# Designing a minibinder against a HigA antidote protein

The target is a HigA family addiction module antidote protein from a Rhodospirillaceae bacterium.

Target sequence: MPALKPGAHPGQVLDSEFMRPFGLSRAALADAIKVPPSRIGAIVRGERRITAETAMRLSRHLCTTEEFWLRLQAAHDLTKAKAAFGKQVNAQVKPRRTSTREGGPAPEQA

Starting binder sequence: EIDLKKFMEEDLADFKKMAEEGKKSVEDMEIIMESSYIEFLEELEEAKEEGAENIEELKELIEEVMEKMEKVVKEYRRWMRRTGGKPRRR

Folding the sequences together gives this model.
């Protein structure tokens, strides 16, 4: 089973898809992008989010788009929110009923 | 969730350690300090949006931490001018 699932913390992606394959230590990456080393460590451990400023630095060095990191962060945040209160939202808010013929997925149970 | 105090403590500790090691240029130390500041401000804004009650306390703490980092840079620059970067225990 792949180590990366939808909504994984972006720090997992940073570690498994970039740092490990490239042989980049936390200290080496931090030096390359000019940030304190503990920022990289906390991101990899899932304790610290990737902010826009960090995304700009990572994207430049690792040759990704800036949006790559921001989309990963947003997907992670949404996954956490769904686990925490997704059923509550589904119970409180109903879909607008015009979507039955237009091919959009129906919301799950509420 | 606000972990900003923890992040500030960790960044400041890293900064002091980097200054003690003496391996970075003054320019790099300044860049890292600026990156920390921008990051702290982004986290403060996130905390405001989440409704944290201690925003003014956090703003004051950011200012205190940045003042400490600025002092470290000033001392580091003076050390670099005097020693050319040679490691020397005081």
């Amino acid at each position: 089973m792949p180590a990366l699932k939808p909504g994984a913390h972006p720090g997992q992606v940073l570690d498994s898809e970039f740092m490990r394959p490239f042989g980049l230590s936390r200290a080496a990456l931090a030096d390359a992008i000019k940030v304190p080393p503990s920022r990289i460590g906390a991101i990899v451990r899932g304790e610290r989010r990737i902010t826009a400023e960090t995304a700009m630095r990572l994207s430049r060095h690792l040759c990704t788009t800036e949006e790559f990191w921001l989309r990963l962060q947003a997907a992670h945040d949404l996954t956490k929110a769904k686990a925490a209160f997704g059923k509550q939202v589904n119970a409180q808010v109903k879909p607008r009923r015009t979507s039955t013929r237009e091919g959009g997925p129906a919301p799950e149970q509420a | 969730e606000i972990d900003l105090k923890k992040f500030m403590e960790e960044d400041l500790a890293d900064f002091k350690k980097m200054a003690e090691e003496g391996k970075k240029s003054v320019e790099d130390m300044e860049i890292i300090m600026e990156s920390s500041y921008i990051e702290f401000l982004e986290e403060l804004e996130e905390a405001k949006e989440e409704g944290a009650e201690n925003i003014e306390e956090l703003k004051e703490l950011i200012e205190e931490v940045m003042e400490k980092m600025e002092k470290v840079v000033k001392e580091y620059r003076r050390w670099m001018r005097r020693t050319g970067g040679k490691p020397r225990r005081r």

Every structure and effect described here is a model's prediction, untested by experiment.

## Where the binder's helices meet the target

What happens when the starting binder receives D28Y and S35Y in its second helix?

Result: A large predicted loss, with no reliable binding arrangement. D28 formed a salt bridge with target K34, and S35 hydrogen-bonded to target R39 and E53. Tyrosine removes the charge at one site and may crowd the other, so either replacement could be responsible.

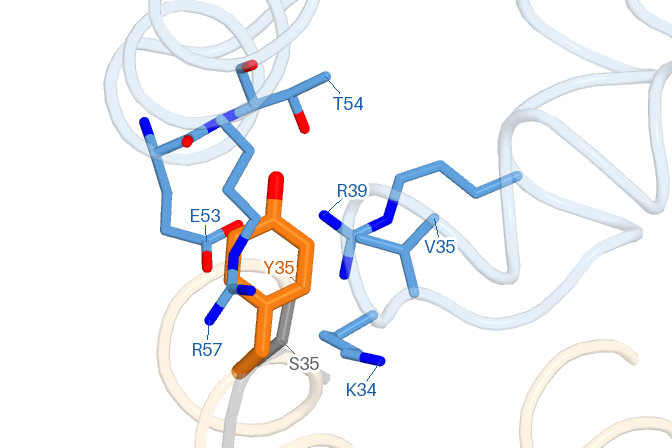
S35Y overlaid on the earlier pose near target R39 and E53, with the old side chain gray, the new one orange and target residues blue. In every panel, a dashed line is a polar contact in that particular model; the discussion ignores those that don't recur across predictions.

How does F7I, in the first helix, affect binding?

Result: Predicted affinity is essentially unchanged. Isoleucine rests against target R48 as phenylalanine did, suggesting that this contact needs no aromatic ring. The starting design remains the incumbent, the best so far.

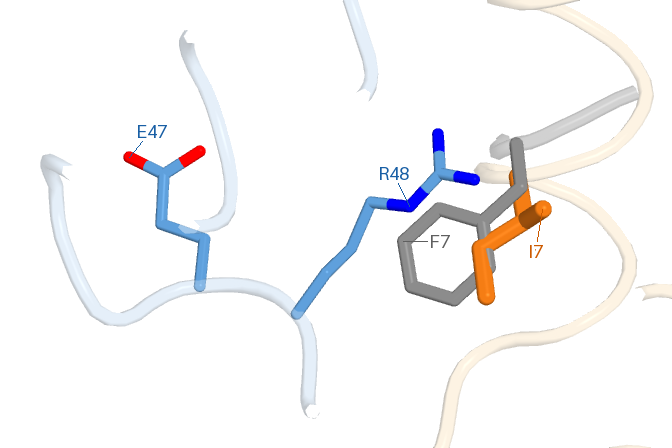
F7I beside target E47 and R48.

What do E42M and E46Q do in the second helix?

Result: The pair is predicted to boost binding, and this candidate becomes the incumbent. E42 hydrogen-bonded to target T51 and the E53 backbone, whereas methionine lies across T51, A52 and E53. Q46 reaches target R49, where E46 had no lasting contact. Broader packing may help, though neither replacement is isolated.

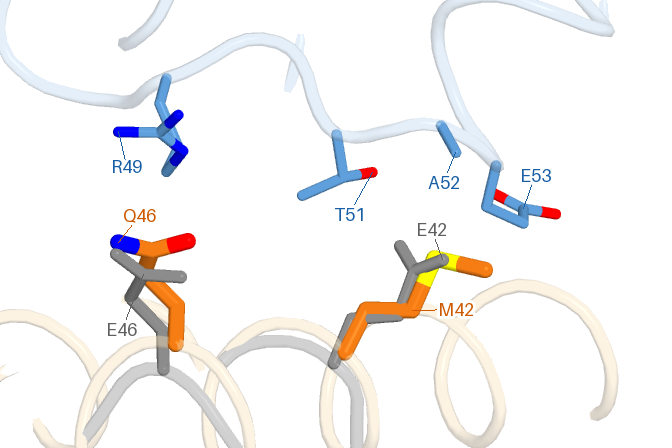
E42M and E46Q with target R49, T51, A52 and E53.

## Around target E47 to T51

How does a candidate with K6M and E43R fare?

Result: It is predicted to bind much more weakly, and its placement is uncertain. Methionine in the first helix cannot keep K6's salt bridge to target E47. E43 lay against target R49 and T51, where arginine could meet repulsion from R49.

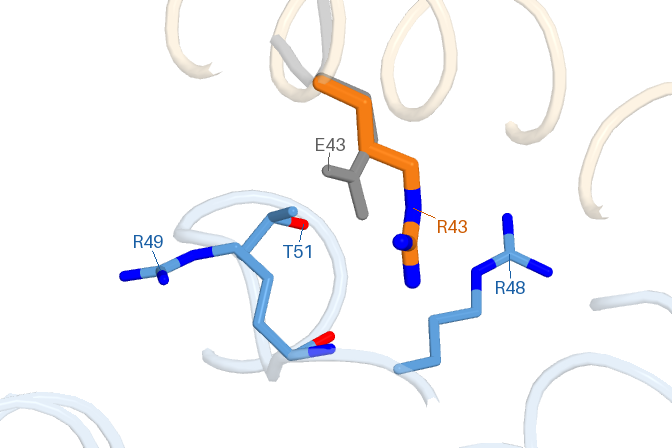
E43R overlaid on the earlier pose near target R48, R49 and T51.

What is the effect of E43L alone?

Result: Predicted affinity decreases sharply, and no dependable complex emerges. Leucine removes a negative charge near target R49, but E43 made no salt bridge there, so its contacts leave the size of the loss unexplained.

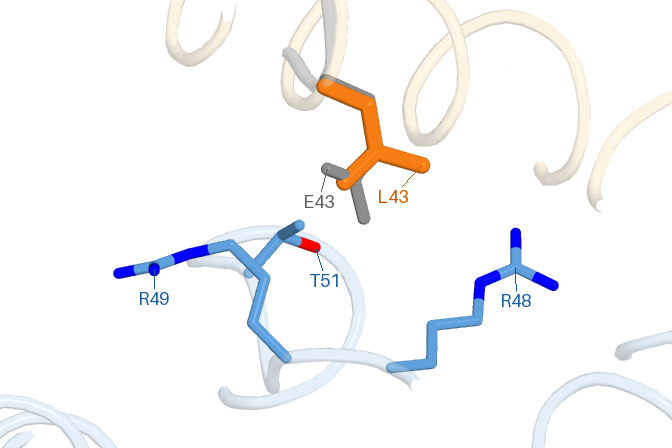
E43L overlaid on the earlier pose beside target R49 and T51.

What follows from combining K6T with F7R?

Result: The combination is predicted to diminish binding greatly, leaving the binder without a clear position. Threonine gives up the salt bridge to target E47. F7 leaned on target E47 and R48, and arginine there might repel R48.

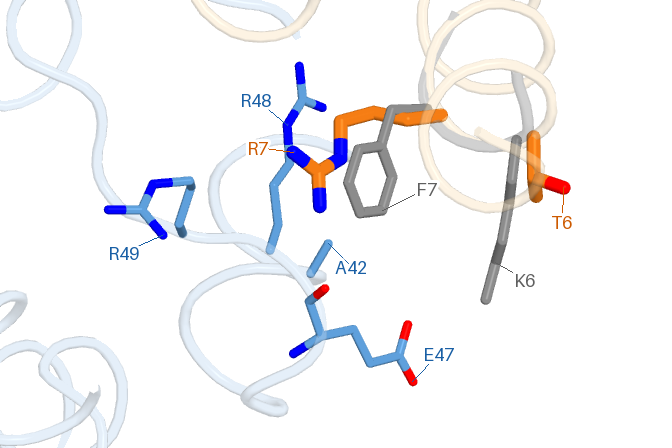
F7R and K6T overlaid on the earlier pose near target E47 and R48.

How does E39Y, midway along the second helix, change the picture?

Result: A large predicted loss, with no trustworthy pose. Binder E39 formed salt bridges with target R39 and R48 and hydrogen bonds with T51 and T54. A bulky, neutral ring probably cannot sustain that network.

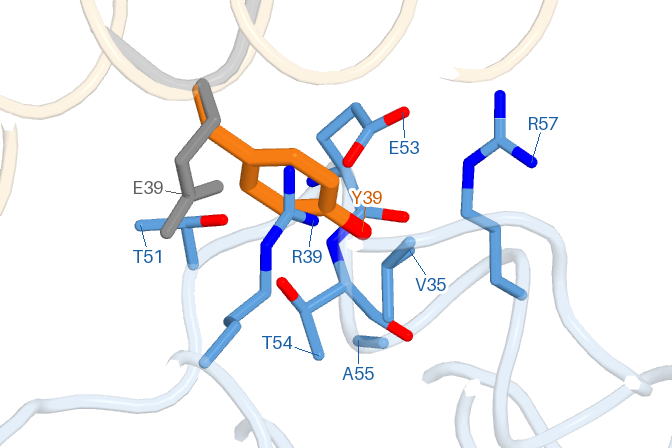
E39Y overlaid on the earlier pose among target R39, T51, E53 and T54.

## Along the binder's second helix

What do D28E and Q46K do together?

Result: Predicted affinity decreases steeply. E28 keeps the salt bridge to target K34, though not D28's close packing. K46 still touches target R49 but brings like charges together, and binder E43 loses contact with target T51. Repulsion is a plausible contributor.

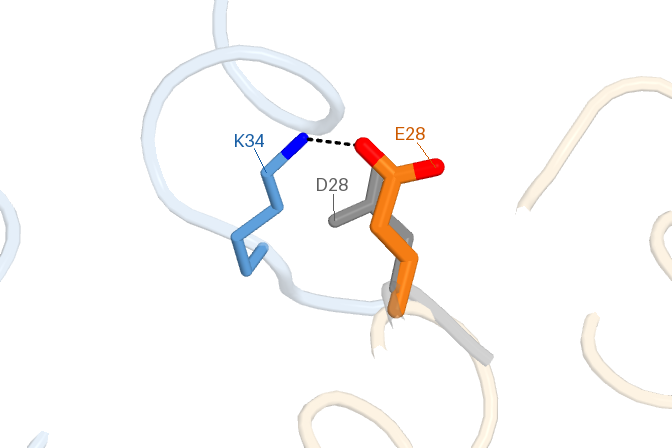
D28E beside target K34.

How does the incumbent respond to F40D and Q46W?

Result: Predicted binding stays about level, and neither replacement is kept. Position 40 only grazes target R48 either way, and tryptophan takes over glutamine's contact with target R49. Elsewhere, binder F7 gains contact with target A42, while binder D11 loses a hydrogen bond to target S38.

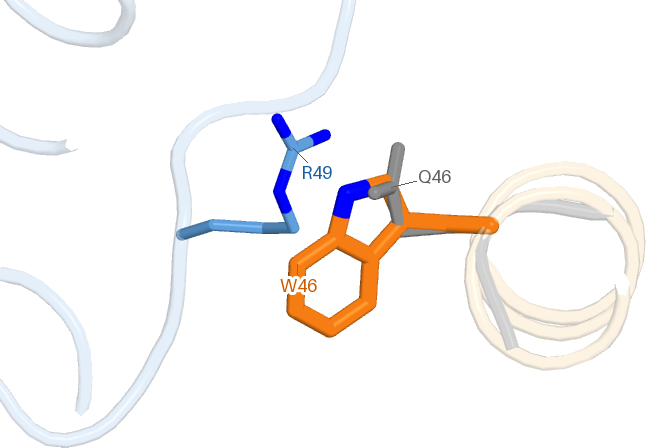
Q46W beside target R49.

What about I31M with S35T?

Result: This candidate is predicted to bind far more weakly. I31 sat against target K34, whereas methionine merely brushes K34 and R57. Threonine keeps serine's hydrogen bonds to target R39 but drops those to E53 and R57. Binder E39 also loses its bond to target T54, suggesting a wider disturbance.

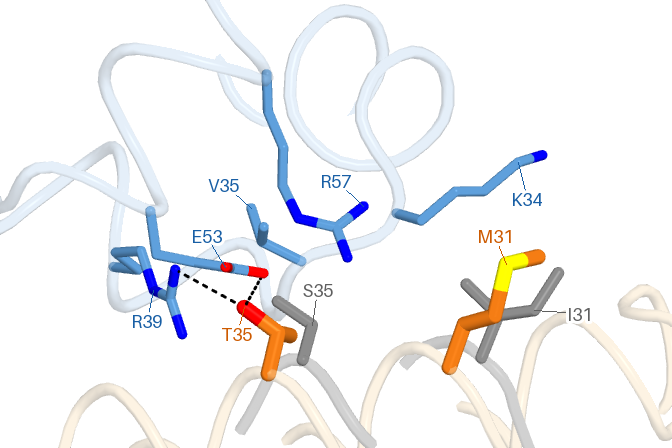
S35T and I31M with target K34, R39, E53 and R57.

What happens with D11Y in the first helix and M42Q in the second?

Result: A large predicted loss, with no convincing placement. D11 touched target P36, hydrogen-bonded to S38 and paired with R48, a salt bridge tyrosine cannot make. Glutamine also puts a polar group where M42 covered target T51 to E53. Either change could matter.

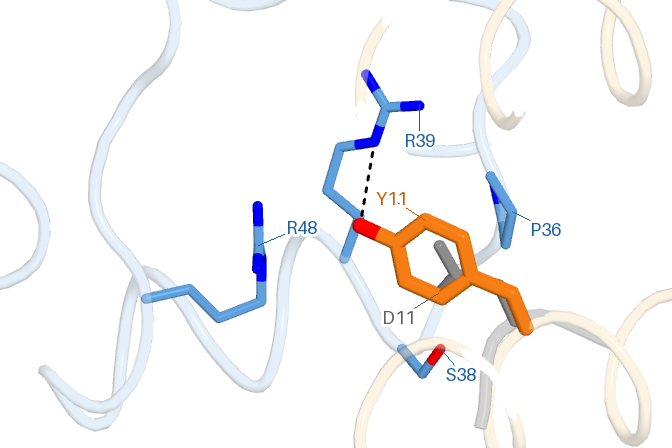
D11Y near target P36, S38 and R48.

How does E43L fare when paired with F40W?

Result: A predicted gain, making this the incumbent. L43 contacts target R49 and T51 as glutamate did, and W40, like phenylalanine, only skims target R48. Since E43L alone caused a large predicted loss, its effect appears to depend on position 40. The contacts do not show why, and F40W is not tried alone.

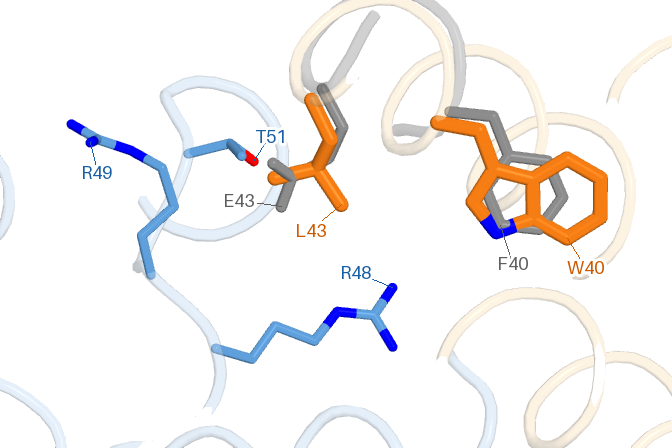
E43L and F40W with target R48, R49 and T51.

## The polar cluster at target R39 and R48

What does shortening a side chain through E39D do?

Result: Predicted affinity increases, and D39 is carried forward. Aspartate keeps the salt bridges to target R39 and R48 and the hydrogen bonds to T51 and T54, though it packs less against T51 and remains near the like-charged E53. Binder F7 gains contact with target A42 and E47, while binder K6 nears the positive target R45. The shorter acid may let the binder seat better.

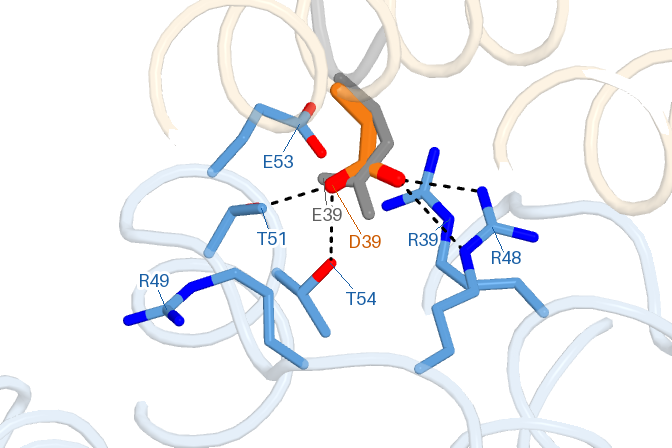
E39D among target R39, R48, T51 and T54.

What is the effect of D11E with D39Q?

Result: These replacements are predicted to diminish binding severely, leaving the pose unresolved. Both aspartates paired with target R48. Glutamine can hydrogen-bond but lacks the charge for salt bridges, while glutamate at 11 may reach too far.

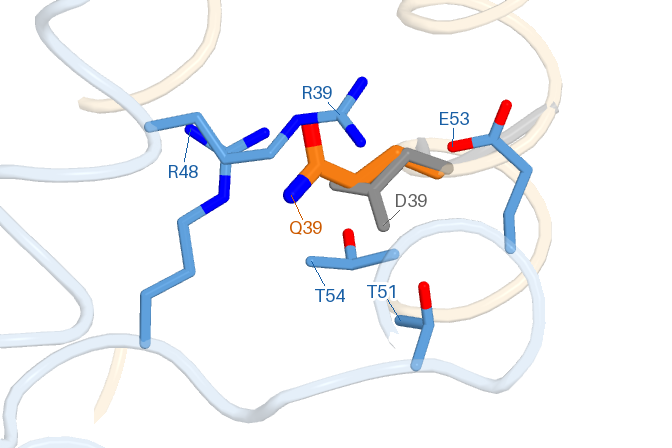
D39Q overlaid on the earlier pose near target R39, R48 and T51.

And if D11E is combined with D39E?

Result: Predicted affinity decreases greatly, with no credible complex, although both charges are preserved. Earlier incumbents accommodated E39, so suspicion falls on D11E, which is never isolated. Length may matter as well as charge around target R48.

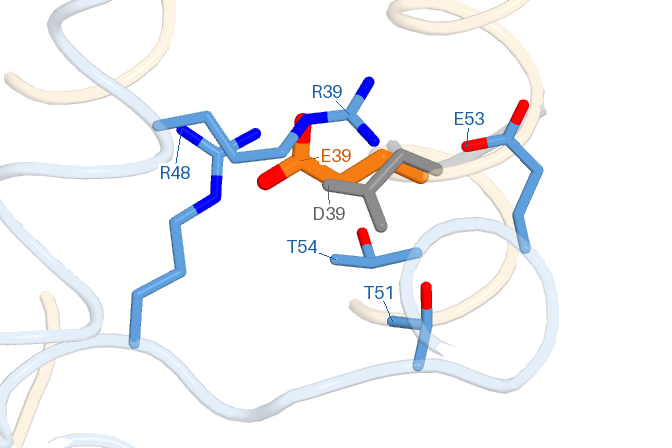
D39E overlaid on the earlier pose near target R39, R48 and T54.

## Beside target R49, S38 and K34

How does Q46N affect the incumbent?

Result: There is no appreciable predicted change, so Q46 stays. Asparagine keeps the contact with target R49 and adds a hydrogen bond, and binder D14 settles against target S38. An extra bond may gain little if it merely replaces one to water.

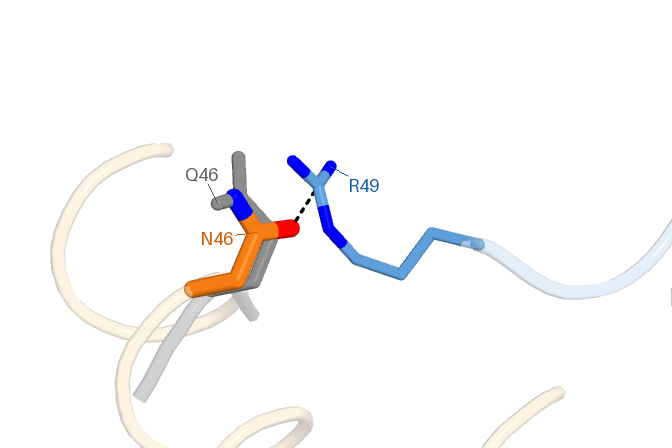
Q46N beside target R49.

What does D14R do in the first helix?

Result: The candidate is predicted to bind much more weakly and has no well-defined position. D14 lay against target P36 and P37 and hydrogen-bonded to the backbone and side chain of S38. Long, positive arginine probably cannot take over this role as a compact hydrogen-bond acceptor.

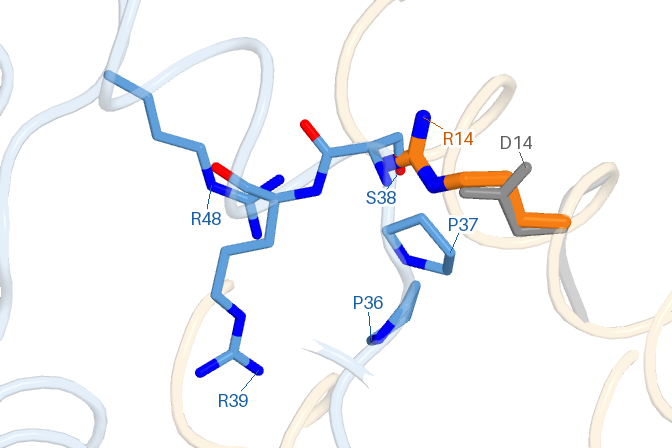
D14R overlaid on the earlier pose near target P36, P37 and S38.

What comes of D28Q together with L43F?

Result: A large predicted loss, without a dependable pose. Glutamine forfeits the salt bridge to target K34, and phenylalanine may be too bulky where leucine met target R49 and T51. Their shares cannot be separated.

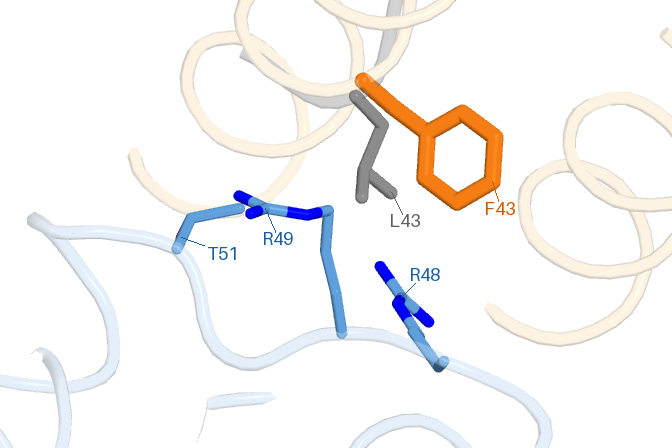
L43F overlaid on the earlier pose beside target R49 and T51.

## What this target wants from a binder

The best design carries E39D, F40W, E42M, E43L and E46Q. It has a confidently modelled interface and a large predicted gain over the start.

Final binder sequence: EIDLKKFMEEDLADFKKMAEEGKKSVEDMEIIMESSYIDWLMLLEQAKEEGAENIEELKELIEEVMEKMEKVVKEYRRWMRRTGGKPRRR

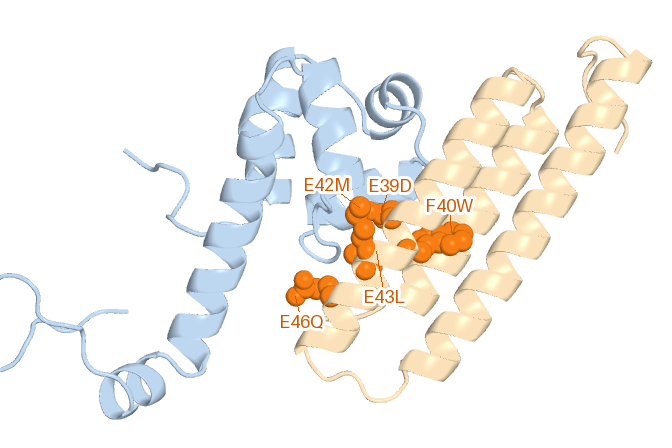
The final complex, with the target pale blue, the binder pale orange and side chains that differ from the start as orange spheres.

The predictions favor short acids on the binder: D39 between target R39 and R48, D14 at target S38 and, on evidence from paired replacements, D11 at target R48 and D28 at target K34. Small, polar S35 appears suited to target R39, E53 and R57.

Around these, the predictions favor nonpolar contacts: binder I31 and I32 by target K34, phenylalanine or isoleucine at 7 against target R48, and M42 across target T51 to E53, introduced together with Q46. L43 is favored only alongside W40. Position 46 accepts varied neutral side chains.

The predictions argue against tyrosine at 39 and arginine at 14. More tentatively, they disfavor enlarging residues 11 and 35, neutralizing 28, or placing positive charges at 7, 43 and 46, near the target's arginines.